# Shaping a Helical Minibinder Against YbeY

The starting design was a 79-residue minibinder that laid two helices against the endoribonuclease YbeY from a Rhodospirillaceae bacterium.

Target sequence: MADSIIIDISVDETLAEDVPDELLESVASLARCAWSWINKSEETAEISLLLTGDAHMRELNKIYRDQDRPTNVLSFVSEEVEAPKADNAPILLGDIVLAYGIIGEEAKRHGKTFADHICHMAVHGVLHLAGYDHETGAEAEKMRVLETEILAAAGIGDPYQNWIDGAA

Starting binder: NSERERYERLIEILRAILRRYFKRYRGLYEEMKQRRRSGDDDPEADEELRAALRALKKQIFELVDELVELEEEMEEEAR

Co-folded model of the target and the binder:
């Protein structure tokens, strides 16, 4: 198993909730899977993942509100251009910030476990840092397909299959 | 309520500072991308840029902490 990404994951000191270590390990594992799925190079990447509170996310998002990005996940800086790397220093992809409370509320609303949903958000963040986006309908569909494939490989059900059976 | 207005003015000032910090953060990151794009291989300069990015990120989150505290204080005063 080749691990081509260094993941620095932490919990914001201001987040009052007790975040289980198992959850952090799952989030890091899914971020690693996402990078492995899309990375075509031999280079090592580095990212940081931060779990924070909704109030902190709200302030961060307010500063970025003129940009098209989700409020449950925020990515600072992304690698948009592939360039030759002359040394063995990791590619610094950037930072992913996850809103613990918002993600929990979304999970409940969509009938998902918290663990599955936060892992999905981590995968989403990694793809965003890697240069995928959802500015257009075609880009959004491509990103959704990748997310679904990566999650399925990790045993997590299709996150976009969220409608009531037999409603019609 | 003049007390709420005082909080709101301070919060907007701090948000303006935070926007400036984010603009500087993007500038440092763009500098790092440009060095990589040009093939400039200087590990010491790369580490200096990475350290500067980490330091500025810490400043951004500290300011966000302060903004959250001020908003909570403002809401408590309004109650």
């Amino acid at each position: 198993m080749a691990d081509s990404i260094i993941i620095d994951i932490s919990v914001d000191e201001t987040l009052a909730e007790d975040v289980p270590d198992e959850l952090l390990e799952s989030v890091a594992s899914l971020a690693r899977c996402a990078w492995s799925w899309i990375n075509k190079s031999e280079e090592t990447a580095e990212i940081s993942l931060l779990l924070t509170g909704d109030a902190h996310m709200r302030e961060l998002n307010k500063i970025y509100r003129d940009q098209d990005r989700p409020t449950n996940v925020l990515s600072f800086v992304s690698e948009e251009v592939e360039a030759p790397k002359a040394d063995n220093a990791p590619i610094l992809l950037g930072d992913i910030v996850l809103a613990y409370g918002i993600i929990g509320e979304e999970a409940k609303r969509h009938g998902k476990t918290f663990a599955d949903h936060i892992c999905h958000m981590a995968v989403h963040g990694v793809l965003h840092l890697a240069g995928y986006d959802h500015e257009t309908g075609a880009e959004a569909e491509k990103m959704r397909v990748l997310e679904t494939e990566i999650l399925a490989a990790a045993g997590i059900g299709d996150p976009y299959q969220n409608w009531i059976d037999g409603a019609a | 309520n003049s007390e709420r207005e005082r909080y709101e003015r301070l919060i907007e000032i701090l948000r303006a500072i935070l926007r400036r910090y984010f603009k500087r953060y993007r500038g440092l990151y763009e500098e790092m991308k440009q060095r990589r794009r040009s093939g400039d291989d200087d590990p010491e300069a790369d580490e200096e840029l990475r350290a500067a990015l980490r330091a500025l990120k810490k400043q951004i989150f500290e300011l966000v902490d302060e903004l959250v505290e001020l908003e909570e204080e403002m809401e408590e005063e309004a109650r």

All structures here came from a model, and effects on binding were predicted by scoring those structures, not measured. Target residues are labelled as such; all others belong to the binder.

On the first helix, F22 lay against target L60, I63, Y64 and F76, while Y25 hydrogen-bonded to target D95. On the second, F61 met target L50, L60 and F76. Salt bridges joined R15 to target E59, R36 to target E79, R50 to target E46 and K57 to target D95. Each variant was built from, and compared with, the best design so far, called the reference.

## The hydrophobic patch and its borders

F61Y/V64T was predicted to boost binding and became the reference. Y61 kept the phenylalanine's contacts, added target H56 and V97, and formed a backbone hydrogen bond with that histidine. T64 stayed against target H56 and L60 and also reached target E59. Both mutations added a hydroxyl, which may suit a patch where nonpolar and polar side chains meet, but their contributions could not be separated.

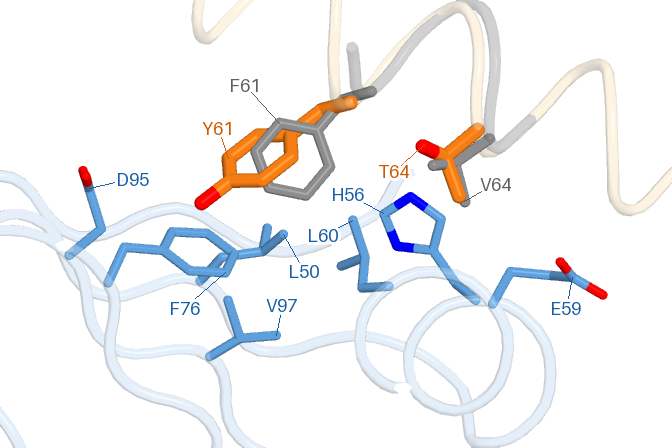
F61Y/V64T near target L50, H56, E59, L60 and V97, with old side chains gray, new ones orange and target residues blue. In every panel, a dashed line is a polar contact in that particular model; the text goes by what most predictions agree on, which may be fewer bonds.

R36W/I60W scored far below the reference, and the model could not place it reliably. R36 had rested against target P84 and I91 and hydrogen-bonded to the backbone of target A89 and P90, whereas I60 had only grazed target L60. Tryptophan cannot reproduce arginine's fan of hydrogen-bond donors, and either new ring may have been too bulky.

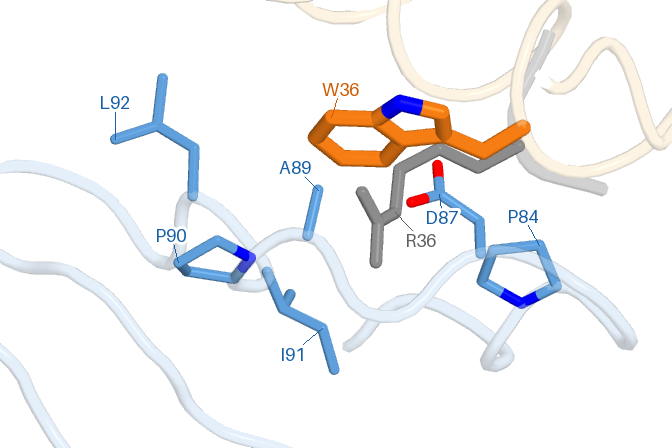
R36W laid onto the earlier design's pose, near target P84, A89, P90 and I91.

By the model, R15K/L18F was also far less likely to bind, with no dependable docking. R15 had paired with target E59 and leaned on target K62 and I63; L18 had touched that same isoleucine. Since lysine preserved the charge, crowding by F18 was a plausible cause, though it was not tested alone.

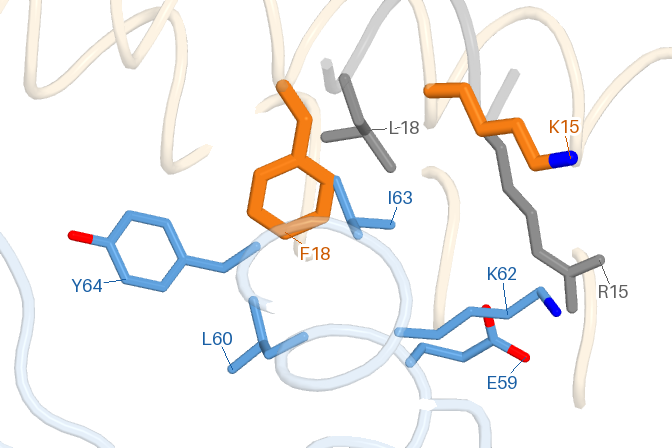
R15K/L18F laid onto the earlier design's pose, near target E59, K62 and I63.

F22W/K33Y was predicted to diminish binding sharply and left the binder's position uncertain. K33 had merely brushed target E79, but F22 had been nestled among target L60, I63, Y64 and F76. The likelier explanation was that this site could not accommodate the larger indole ring.

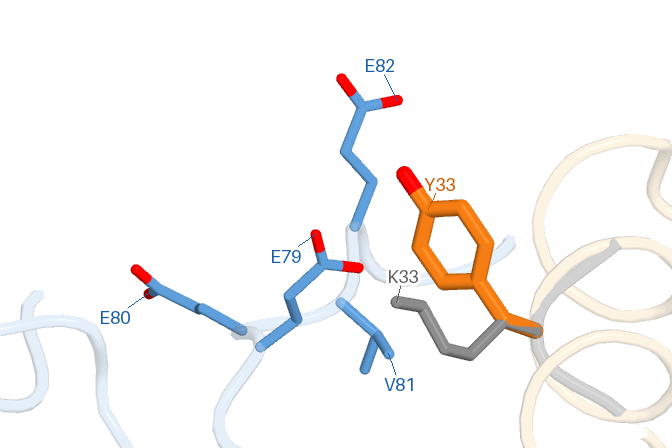
K33Y laid onto the earlier design's pose, near target E79 and E80.

## The strands and the acidic surface

Y25R/L53A fell far below the reference in score, again without a trustworthy pose. Y25 had combined nonpolar contact with target V77 and a hydrogen bond to target D95, while L53 had hardly reached target L92. Arginine can pair with aspartate but may have replaced the ring poorly, and alanine may have weakened the binder's own core.

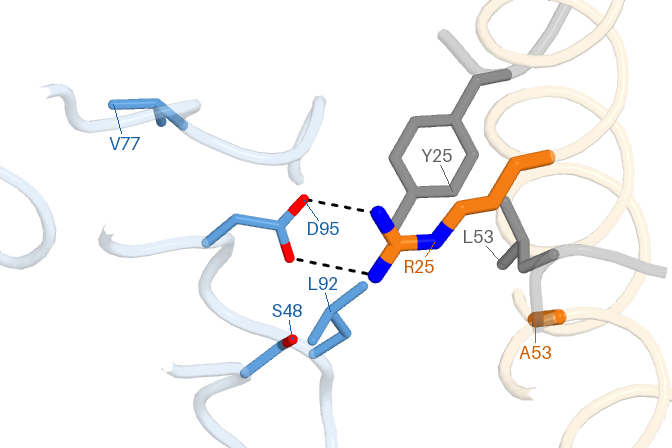
Y25R/L53A near target S48, V77, L92 and D95.

The double charge reversal R15D/R50E was much less likely to bind, by the model, which found no convincing placement. The arginines had formed salt bridges, R15 with target E59 and R50 with target E46, and R50 had also bonded to the backbone of target P90. Carboxylates at these positions could have repelled the former acidic partners, although the pair did not reveal which mattered more.

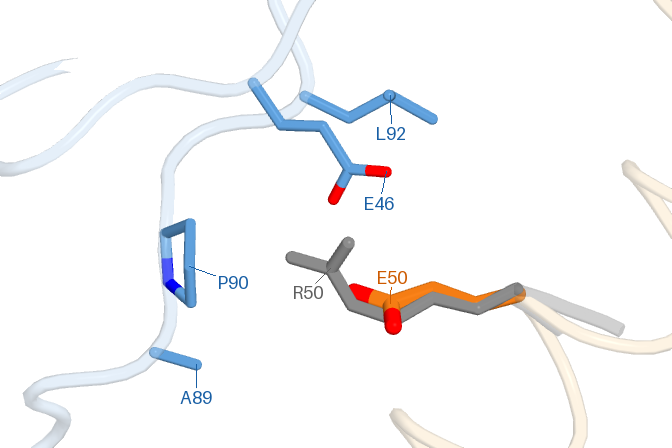
R50E laid onto the earlier design's pose, near target E46 and P90.

R20E/D65M scored above the reference and replaced it. Position 20 had no lasting contact with the target before or after. D65 had touched target H56 while sitting near the negative charge of target D12; methionine kept the histidine contact without that repulsion. This relief may explain the gain, though an indirect contribution from E20 remained possible.

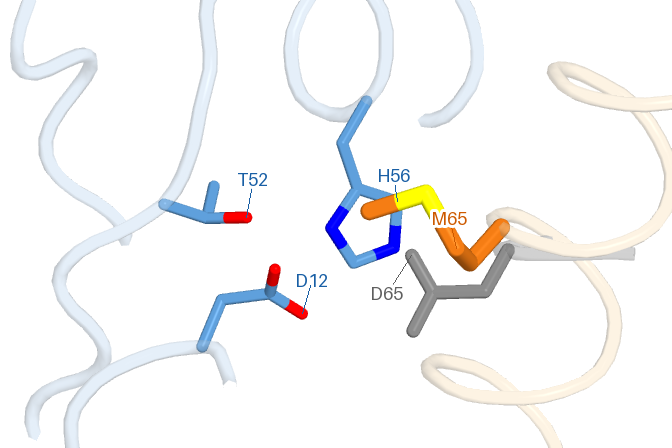
D65M near target D12, T52 and H56.

K33R/K57R was more likely to bind, by the model, and both mutations were carried forward. K57 had hydrogen-bonded to target S48 and formed a salt bridge with target D95. R57 kept both and added a bridge to target D8, suggesting that the broad guanidinium group suited neighbouring carboxylates. Position 33 went from resting on target E80 to skimming target S78 and E80, making it the less obvious contributor.

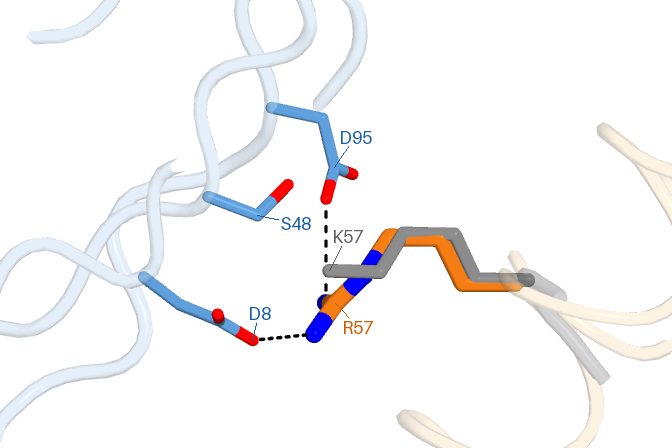
K57R near target D8, S48 and D95.

## The long loop and the helix edge

A large drop in binding was predicted for R36N/L67K, and the binder shifted on the target. R36 had bridged to target E43, bonded to the backbone of target A89 and touched target I91; the shorter asparagine held no persistent contact. K67 kept leucine's contact with target E59 and added a salt bridge, but also approached the positive target K62. The new ion pair evidently did not offset the losses.

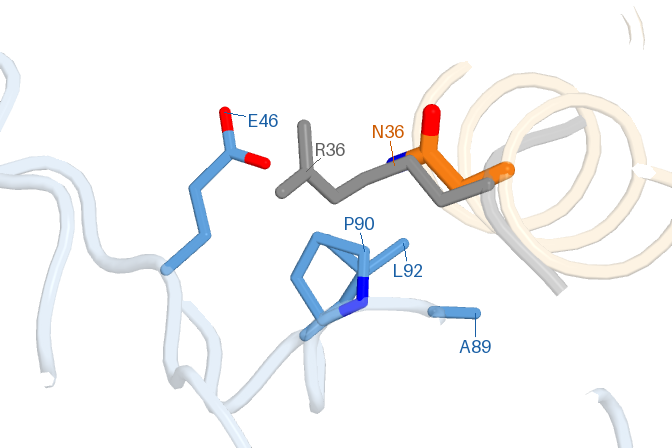
R36N with the old binder laid onto the new pose, near target E46, A89, P90 and L92.

R15E/Y29I was predicted to boost binding and became the new reference. E15 reversed the arginine's relationships, pairing with target K62 while lying near the like-charged target E59. An acid was therefore tolerable here, which cast suspicion on R50E, or on aspartate's shorter reach, in R15D/R50E. I29 gave up the tyrosine's contacts with target V77, L92, G94 and D95 and settled against target F76 and S78. Nearby, R26 gained target F76 and R36 bridged to target E79, so the benefit may have come from a wider readjustment.

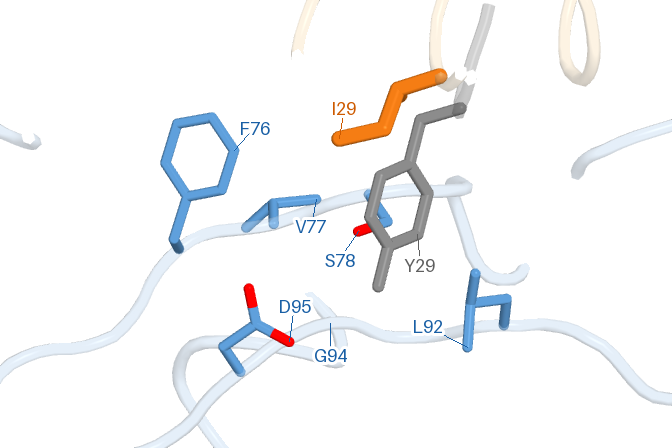
Y29I near target F76, V77, S78, L92 and D95.

D41T/L67V scored level with the reference and was not kept. T41 removed the like-charge pairing of D41 with target D87 but found no stable partner, and V67 touched target E59 as leucine had. Relieving a repulsion in the binder's loop brought no net gain in this combination.

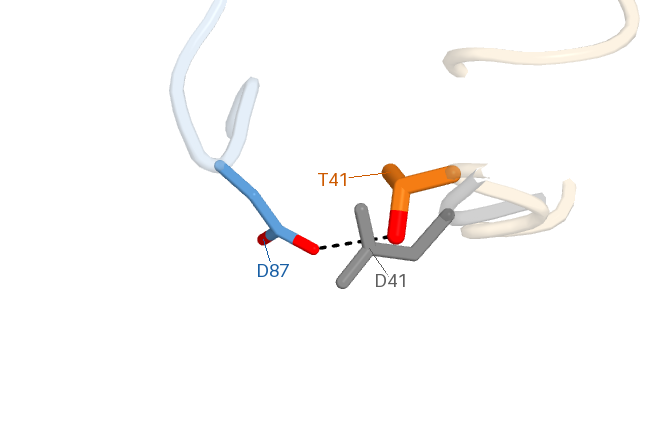
D41T near target D87.

D46T/L67M left predicted binding essentially unchanged, so the reference stood. D46 had only brushed target A89, and T46 was similarly remote from target D87 and A89. M67 loosened the contact with target E59. Both positions appeared peripheral enough to tolerate these exchanges.

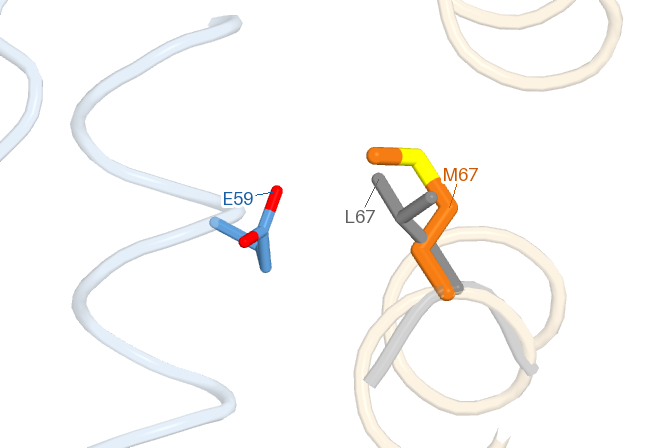
L67M near target E59.

## The aromatic contacts and the rim

M32E/Y61H was less likely to bind, by the model. E32 still touched target L92 but lost methionine's contact with target E79, plausibly through charge repulsion. H61 retained target L50 and L60 and hydrogen-bonded to target H56, yet offered a smaller, more polar ring to the leucines. R26 and I29 also lost target F76. Either mutation could have been responsible.

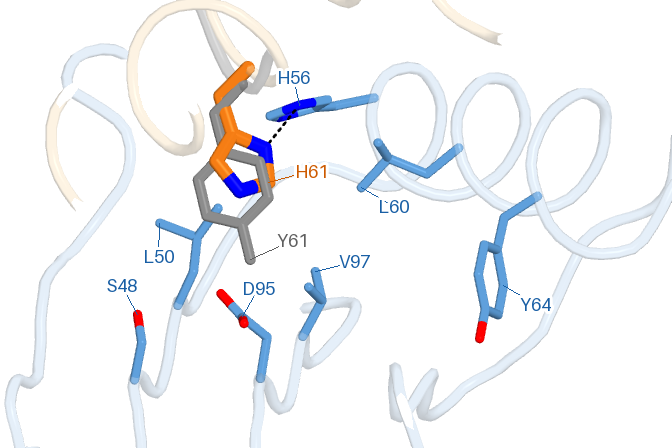
Y61H near target L50, H56, L60 and V97.

D41N/D46F scored about the same as the reference and was set aside. N41 exchanged the repulsion from target D87 for contact with target A86, and F46, unlike the distant aspartate, lay against target A86 and D87. Meanwhile R36 lost its hydrogen bond to target P90, and R50 no longer leaned on that proline. Gains and losses along the loop may have cancelled.

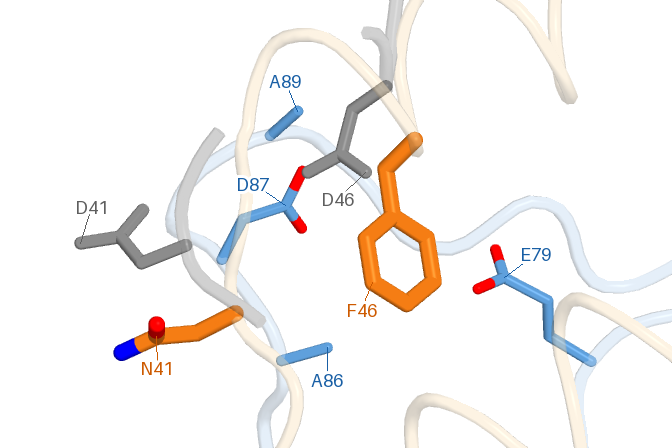
D41N/D46F near target A86, D87 and A89.

F22Y/L67Q was predicted to diminish binding. Y22 kept target I63 and Y64 but lost target F76, while Q67 preserved contact with target E59 and added a hydrogen bond to it. Together with F22W/K33Y, this suggested a site best fitted by phenylalanine, although neither variant changed position 22 alone.

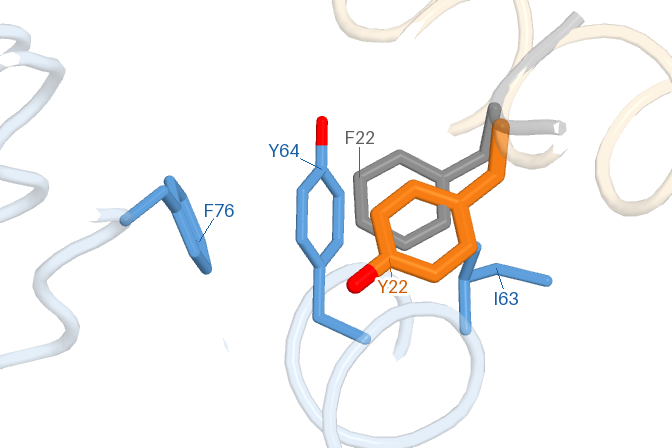
F22Y near target I63, Y64 and F76.

## Facing the loop around target P90

For M32L/R50K the model predicted no real change, and the reference was retained. L32 reproduced methionine's contacts with target E79 and L92. K50 kept the hydrogen bond to the backbone of target P90 but lost arginine's salt bridge to target E79 and its contact with the proline itself. A long, positive hydrogen-bond donor seemed sufficient here.

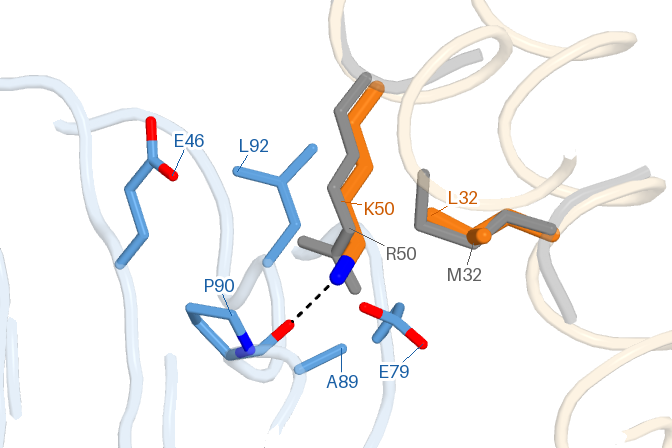
M32L/R50K near target E79, P90 and L92.

R33H/R36V scored far below the reference. R33 had bonded to the backbone of target S78, whereas H33 lay against target P90. R36 had bridged to target E79, touched target A83 and P84, and bonded to the backbone of target A89 and P90; valine met only target I91. Losing this network was the probable main cost, and R26 and I29 also slipped from target F76.

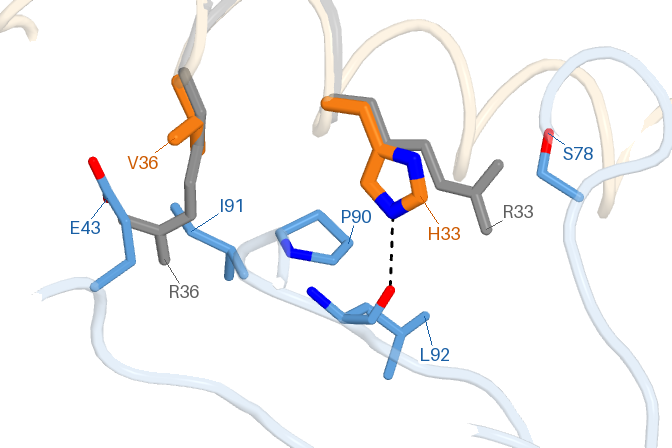
R33H/R36V with the old binder laid onto the new pose, near target S78, P90 and I91.

R36Y/R50Q was predicted to diminish binding greatly, and the binder moved. In place of the arginine's network, Y36 simply rested on target P90. Q50 lost the bonds to target E79 and P90 and scarcely reached target E46. Removing both positive charges probably released the loop. Every variant that replaced R36 had fared much worse, though always alongside another mutation.

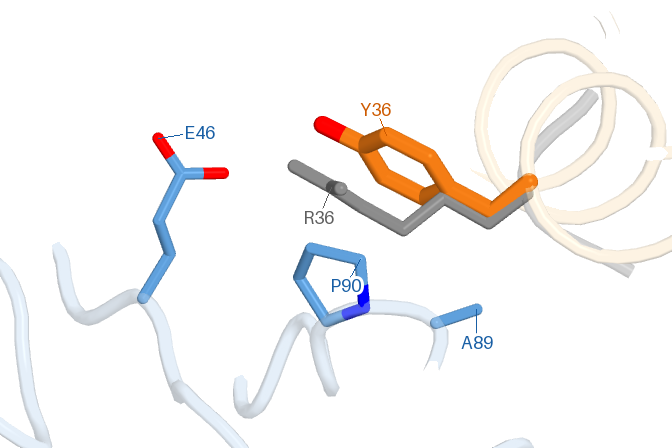
R36Y with the old binder laid onto the new pose, near target E46, A89 and P90.

## What the target favors

The best design carried R15E/R20E/Y29I/K33R/K57R/F61Y/V64T/D65M. It scored far above the starting design, and its interface was predicted with confidence.

Final binder: NSERERYERLIEILEAILREYFKRYRGLIEEMRQRRRSGDDDPEADEELRAALRALRKQIYELTMELVELEEEMEEEAR

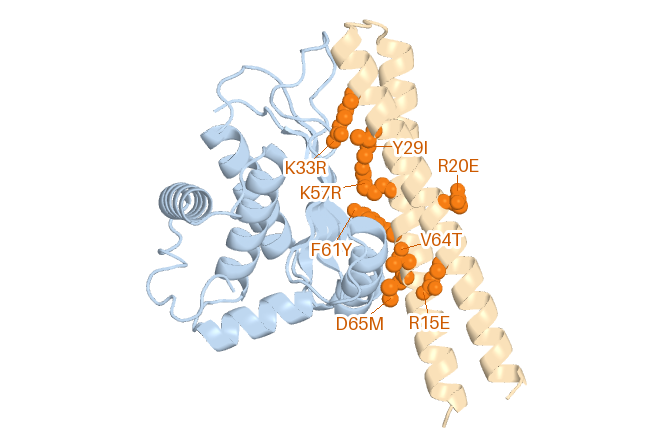
The final complex, with the target pale blue, the binder pale orange and side chains that differ from the start as orange spheres.

The predictions favor well-fitted nonpolar side chains at the centre: phenylalanine at binder position 22 against target I63, Y64 and F76, tyrosine at 61 over target L50 and L60, and isoleucine at 29 beside target F76. Tyrosine at 25 supplies both a ring and a hydrogen bond to target D95, while methionine or leucine at 32 covers target L92. Along the target's helix, they favor glutamate at binder position 15, threonine at 64 and an uncharged methionine at 65.

Around this centre, the predictions favor long, positive donors: arginine at binder position 36 for target E79 and the loop backbone, arginine or lysine at 50 for target P90, and arginine at 57 for target D8 and D95. Binder positions 41, 46 and 67 tolerated several substitutions without benefit. With the caution that every mutation was tested in a pair, the changes to avoid are replacing R36 or Y25, enlarging L18 or F22, removing the positive charge at 50, and placing an acid at 32 or histidine at 61.